Changing an antibody Fv against ribosomal protein bS20

The target is small ribosomal subunit protein bS20 from Spirochaetota: MAIHKSVLKRERQTDVARLRNRIIKSKVHTAKLRLEQAIISKDKEDSYARLSTFMSEVDKSVKRGIFQRNKGARLKSRATKKVKIAFNEMLVK

The starting binder is an antibody Fv: VH: EVQLVESGGGLIQPGGSLRLSCAASGLTISDYSMSWVRQAPGKGLEWVSVITRSGSTYYADSVKGRFTISRDNSKNTLYLQMNSLRAEDTAVYYCARIYNSIYSWGQGTLVTVSS VL: DIQMTQSPSSLSASVGDRVTITCQASQDVLFLLNWYQQKPGKAPKLLIYDASKLYTGVPSRFSGSGSGTDFTFTISSLQPEDIATYYCQQLFIHRRTFGQGTRLEIK

The predicted pose of the binder on its target:
């Protein structure tokens, strides 16, 4: 009975962790899609605000151990570069 | 010529409601992010709200749940619905068009919330 | 939210002086920072956008520099018409907060 109870507790804790990690990954994916939509709509200010949100969700994923630190840094760097390229060349004359 | 003209300001009692309008000419408001910014008498500028090009809306914490930004594309007009008004909402309210970090401002409309 | 702190809150300078105003963000805002001039009874005017870009029609005596958290606004040679209050604003997140303002007066 004690062994059975400890196995059930570990199973519940594992299930909770899997769900939490899936939710965090989904938020990263959603933030990426929203960022891409803002870039396509050519909304510079919305794009940078969405970039900030994406970077925050990536940081949460790294803190939770879902992404390695180096992967998180690359994702943020690539997204920042994409936004800068999209809008650095659109100057008001 | 591009113009933004705010209207609908005035004197209102605490707890009252008021809707501000910002009529745009020389531009189509749905092509831009649009914002409300306010300034209490003798005080600094305070960002209030934005509606993005795609229609997402964001609010300052001080007004969230009480104020609603919207636009009517057929009238080319931006709105700010202000409910449950408080004395600290007393300010000149500016409408702004945002394009590539560039803010173009209206001339403002005064809202006074006082007994 | 990102807090924007301007320094100084007020200053007096003589015509021809070099004037420097700073703006510090509580976190990294990249280069997404605007500077505005506001005269009494008037709407703000954009002077500098994206930290360092001079808006069309703005005199070249106005300039901006910086990135990240520390930004500087400079008037190279103060003119009488530059009496105003100056604001910085970050545009990096949707809550586009302003600095508290710097009131500039002529001695």

The site is a mostly helical stretch of the target from S41 to M55, together with T80, K84 and E89. At the start, heavy-chain loops meet the charged target residues from K42 to D46, along with R50, while light-chain loops gather around target Y48 and also reach that charged patch. Numbering runs sequentially along each chain and follows no antibody scheme.

All structures and shifts in binding here are computed predictions, and none has been checked by experiment. Each variant is compared with the parent, meaning the best design so far.

Is light-chain R96Y deleterious to binding of the target? Result: No, it is predicted to be advantageous, and the variant becomes the parent. The arginine in CDR-L3 only grazes target E45 and D46, and the tyrosine grazes E45 alone. Light-chain F31 and H94 gain packing against target K44 and D46 respectively, while heavy-chain I98 leaves target E45 and light-chain F92 loses a backbone hydrogen bond to target A49. Tyrosine may settle the loop better, but this mixed exchange gives no clear explanation.

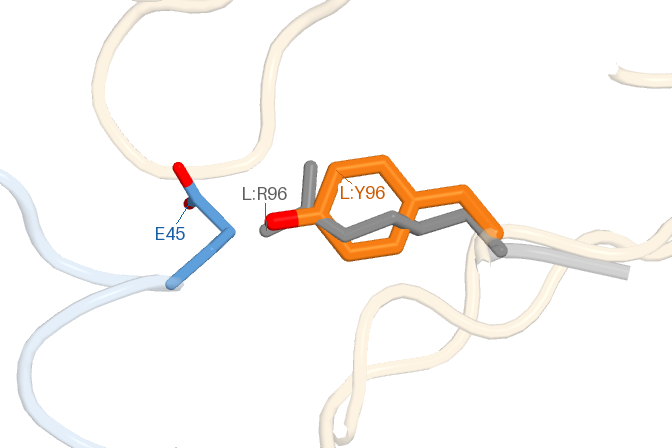
Light-chain R96Y near target E45, with the old binder laid onto the new pose, the old side chain gray, the new one orange and the target blue. Throughout, dashed lines are the polar contacts of just the one model drawn; the description keeps to bonds found in a majority of the models.

How would you characterise the impact of light-chain F92V on the bound state? Result: The modelled bound state is destabilised, so the parent stays. The CDR-L3 phenylalanine rests against target Y48 and S52, whereas valine only brushes target E45 and A49. Among other shifts, heavy-chain S56 loses its hydrogen bond to target R50. Valine is probably too short to cover the helix surface as the ring does.

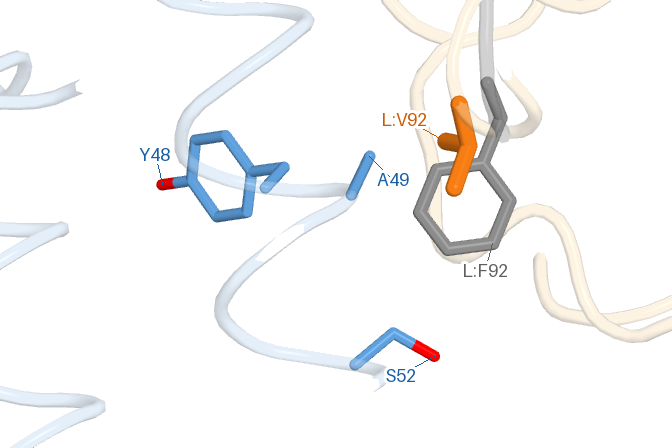
Light-chain F92V with target Y48, A49 and S52.

Would you expect light-chain L91Y to destabilise the binder–target complex? Result: Yes, the complex is predicted to be greatly destabilised, and the change is dropped. The leucine in CDR-L3 lies against target E45. With tyrosine, the binder cannot be placed reliably, so its new contacts are unknown. One possibility is that the larger ring does not fit the space.

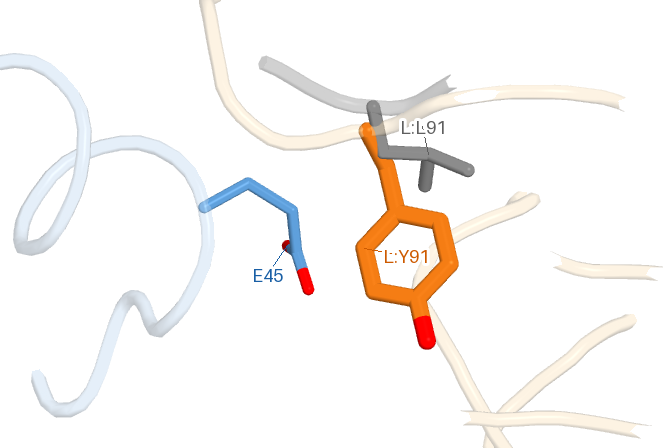
Light-chain L91Y beside target E45, with the variant laid onto the parent's pose.

Is light-chain D50P deleterious to binding? Result: Yes, it is predicted to be strongly deleterious, and the parent is kept. The CDR-L2 aspartate forms a salt bridge with target K44, though it also sits near the like charge of target E89. Proline hardly reaches K44. Losing the bridge apparently outweighs any relief from repulsion, and proline may also distort the loop.

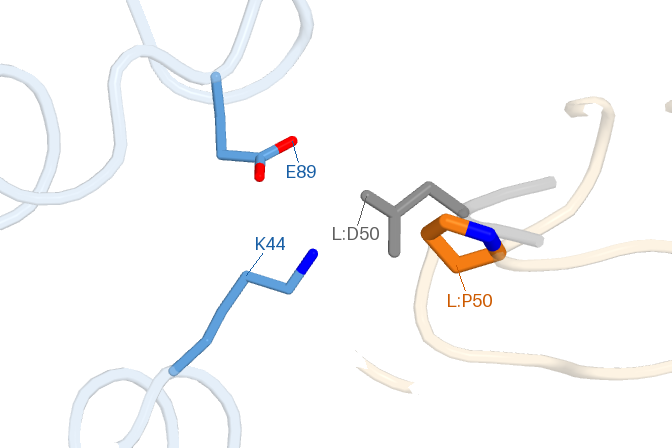
Light-chain D50P with target K44 and E89.

What impact does heavy-chain Y58R have on the bound state? Result: The computed bound state is greatly destabilised, so the parent stays. The CDR-H2 tyrosine hydrogen-bonds to target R50, while arginine finds no lasting partner. Heavy-chain S33 also loses its hydrogen bond to target D43, and heavy-chain T52 its packing on target D46. A positive charge close to target R50 plausibly repels it and unsettles the neighbouring contacts.

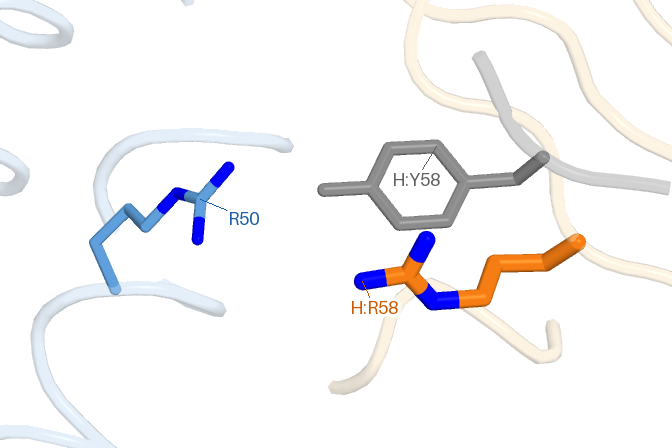
Heavy-chain Y58R with target R50.

Would you expect heavy-chain S33N + S54T to destabilise the complex? Result: Yes, destabilisation is predicted, and neither change is kept. In CDR-H1, asparagine preserves the serine's hydrogen bond to target D43. In CDR-H2, threonine swaps faint contact with target Q37 and D46 for faint contact with S41. The light chain gains some contacts, but heavy-chain R53 loses hydrogen bonds to target K42 and D43. Extra bulk may displace that loop, although neither change can be blamed alone.

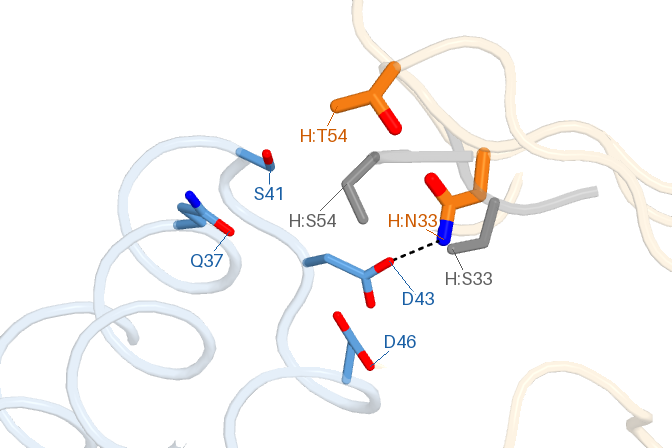
Heavy-chain S33N + S54T with target Q37, S41, D43 and D46.

Is heavy-chain S101E deleterious to binding of the target? Result: Yes, severely so in the prediction, and the parent stands. This CDR-H3 serine hydrogen-bonds to target E45 through both backbone and side chain. The glutamate variant yields no trustworthy bound arrangement. A reasonable inference is that a longer, negative side chain is unwelcome next to the target's own glutamate.

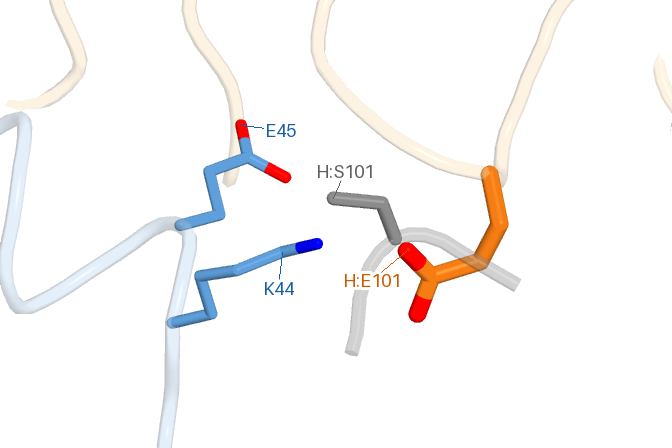
Heavy-chain S101E with target K44 and E45.

How would you characterise the impact of light-chain L30W on the bound state? Result: The bound state is predicted to be destabilised, so leucine stays. In CDR-L1, leucine sits against target Y48. Tryptophan keeps that contact and extends to target L51, M55 and T80. Meanwhile light-chain F31 leaves target K44, and heavy-chain I98 regains target E45. The contacts do not explain the decline, but they show that a broader footprint need not make a better design.

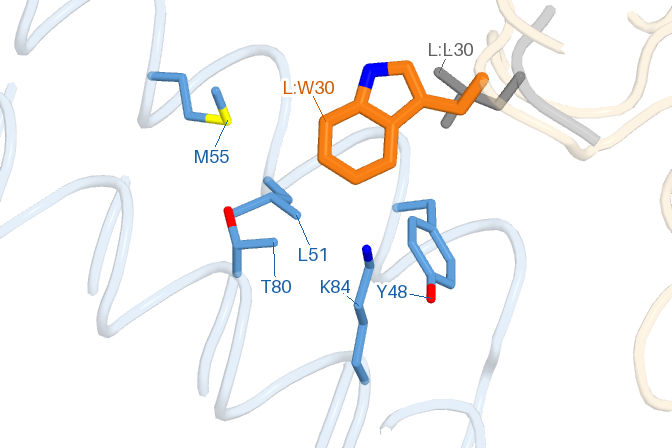
Light-chain L30W with target Y48, L51, M55, T80 and K84.

Would you expect light-chain I93T to destabilise the complex? Result: No, the complex is predicted to be stabilised, and this variant becomes the parent. Both side chains, in CDR-L3, merely skim target A49 and S52. Elsewhere, heavy-chain I98 packs against target E45, the backbone of heavy-chain N100 hydrogen-bonds to it, and light-chain F31 reaches target K84. Heavy-chain R53 gives up contacts with target S41 and K42. The benefit may therefore be indirect, arising from how the binder sits.

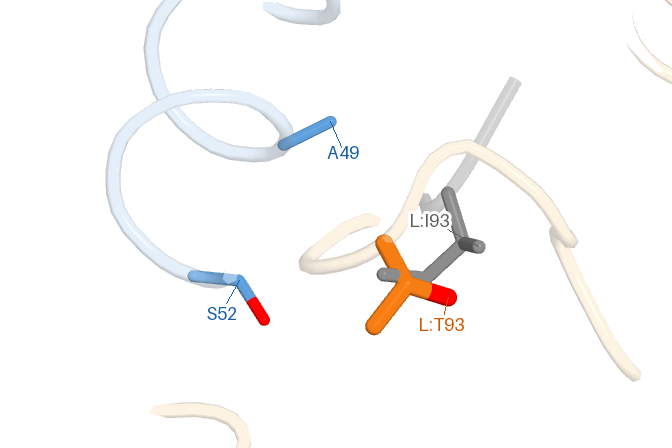
Light-chain I93T with target A49 and S52.

Is light-chain L30N deleterious to binding? Result: Yes, a large loss is predicted, and the change is discarded. Leucine's packing against target Y48 disappears, and asparagine makes only glancing contact with target T80 and K84. Taken with the tryptophan variant, this suggests that the position suits a hydrophobic side chain of moderate size.

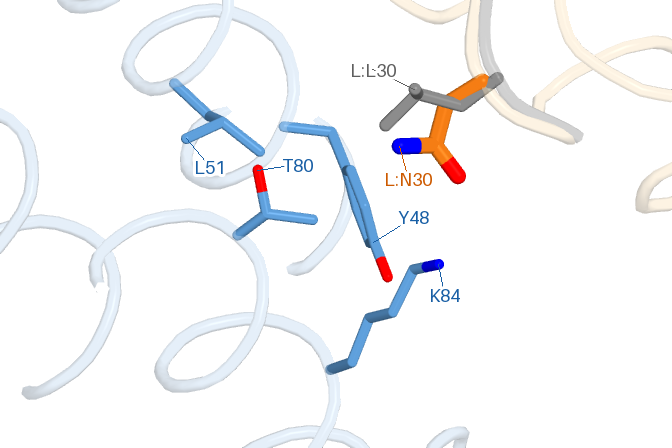
Light-chain L30N with target Y48, L51, T80 and K84.

How does light-chain Y55H affect the bound state? Result: The modelled bound state is essentially unaltered, and the parent is retained. Neither tyrosine nor histidine at this CDR-L2 position holds a contact with the target, which probably explains why exchanging the rings matters so little.

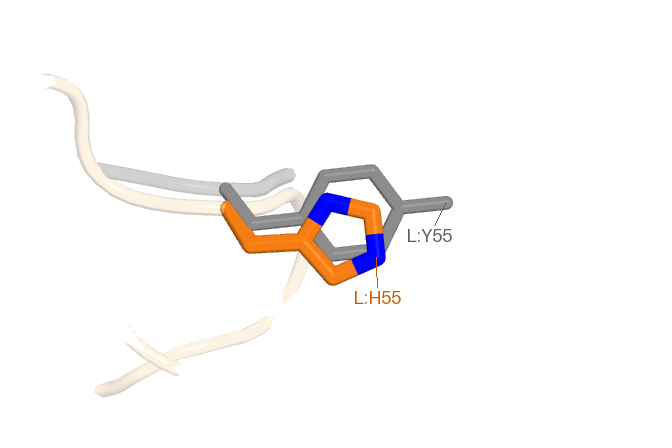
Light-chain Y55H, with no target residue close enough to be drawn.

Would you expect heavy-chain T52R to destabilise the complex? Result: Yes, the computed complex is destabilised, so threonine stays. This CDR-H2 threonine scarcely meets target D46, whereas arginine forms salt bridges with target D43 and D46. Contacts around target E45 are rearranged: heavy-chain S101 and light-chain L91 gain them, while heavy-chain I98 and N100 lose theirs. Heavy-chain S101 also loses its hydrogen bond to target K44. The new bridges may not repay the cost of accommodating a long, charged side chain.

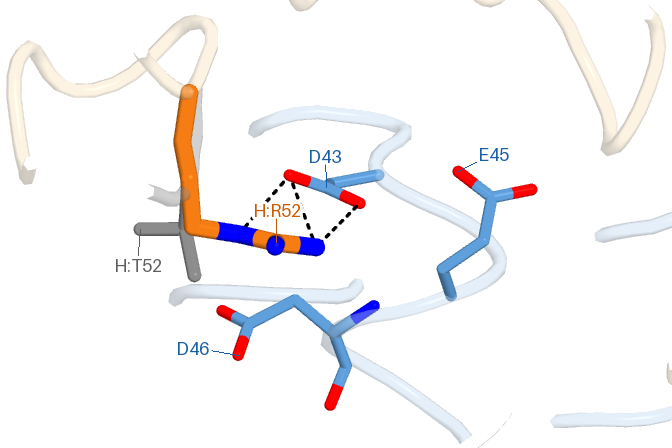
Heavy-chain T52R with target D43, E45 and D46.

Is light-chain T93M deleterious to binding of the target? Result: No, it is predicted to be about neutral, and threonine is kept. Methionine packs against target A49, which threonine only skims. Heavy-chain R53 recovers its contacts with target S41 and K42, while CDR-H3 loses contacts with target K44 and E45, so the effects may cancel. Since methionine does about as well as threonine, polarity alone is unlikely to explain the earlier gain over isoleucine.

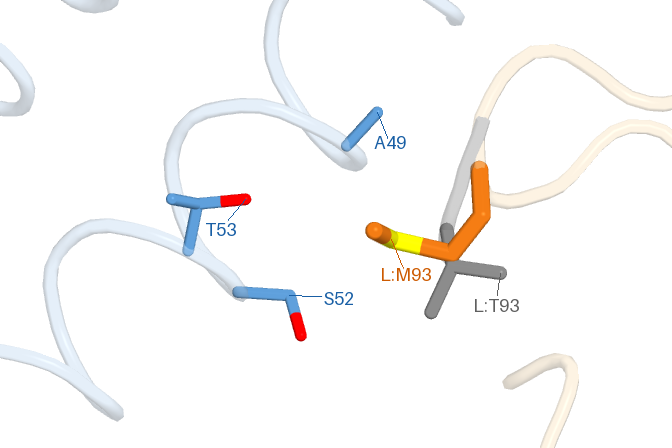
Light-chain T93M with target A49, S52 and T53.

How would you characterise the impact of heavy-chain Y58P on the bound state? Result: The bound state is predicted to be roughly unaltered, and the parent stays. Proline gives up the tyrosine's hydrogen bond to target R50 and makes no stable contact of its own. Among other shifts, light-chain F92 regains its backbone hydrogen bond to target A49. The tyrosine's bond thus seems dispensable, which suggests that arginine's charge or shape causes the earlier loss at this position.

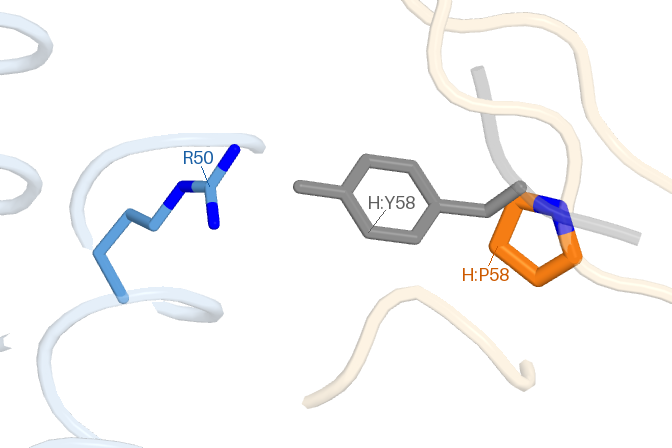
Heavy-chain Y58P with target R50.

Would you expect heavy-chain I102R + light-chain L33V to destabilise the complex? Result: No, stabilisation is predicted, and both changes are carried forward. The positions lie in CDR-H3 and CDR-L1 respectively, and neither holds a target contact before or after. The backbone of light-chain F92 gains a hydrogen bond to target S52, and heavy-chain S101 loses one to target K44. An effect on loop shape is possible, but the contacts leave the cause open, and neither change can take the credit alone.

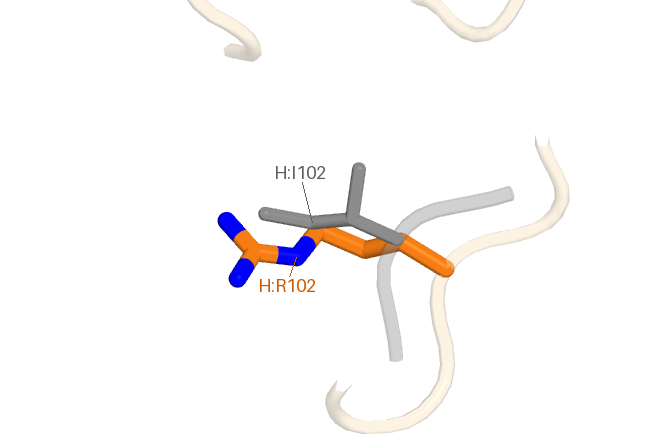
Heavy-chain I102R, with no target residue close enough to be drawn.

The best design overall carries heavy-chain I102R and light-chain L33V + I93T + R96Y. It is predicted to bind far better than the start, and its interface is modelled with confidence.

Its sequence is: VH: EVQLVESGGGLIQPGGSLRLSCAASGLTISDYSMSWVRQAPGKGLEWVSVITRSGSTYYADSVKGRFTISRDNSKNTLYLQMNSLRAEDTAVYYCARIYNSRYSWGQGTLVTVSS VL: DIQMTQSPSSLSASVGDRVTITCQASQDVLFLVNWYQQKPGKAPKLLIYDASKLYTGVPSRFSGSGSGTDFTFTISSLQPEDIATYYCQQLFTHRYTFGQGTRLEIK

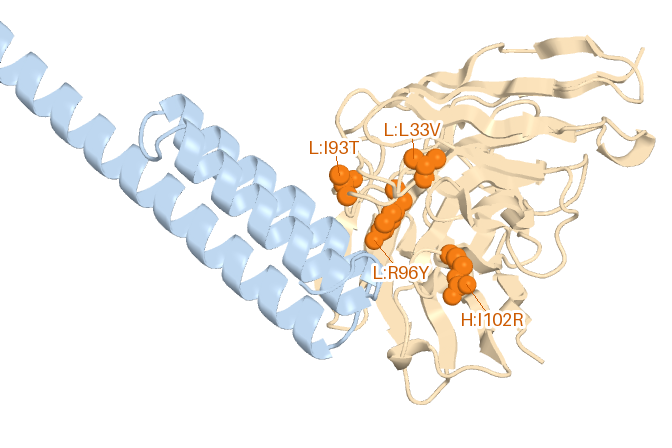
The whole final complex, with the target pale blue, the binder pale orange and the side chains that differ from the start as orange spheres.

What, then, does this target want from a binder? Around target Y48, the predictions favour a hydrophobic cluster of light-chain L30, F31, L32 and F92. Size matters within it: light-chain position 92 prefers the aromatic ring to valine, and position 30 prefers leucine to either bulky tryptophan or polar asparagine.

At target K44 and E45, they favour an acidic light-chain D50 for the salt bridge, a small heavy-chain S101, and backbone hydrogen bonds from heavy-chain N100 and S101. Heavy-chain S33, R53 and S56 and light-chain H94 complete the polar network, bonding to target E45, S41, R50 and D46 respectively.

The predictions disfavour glutamate at heavy-chain 101, arginine at heavy-chain 52 or 58, proline at light-chain 50 and tyrosine at light-chain 91. They favour preserving the main contacts and adjusting the residues beside them, since every change carried forward lies at a position with little or no direct contact with the target.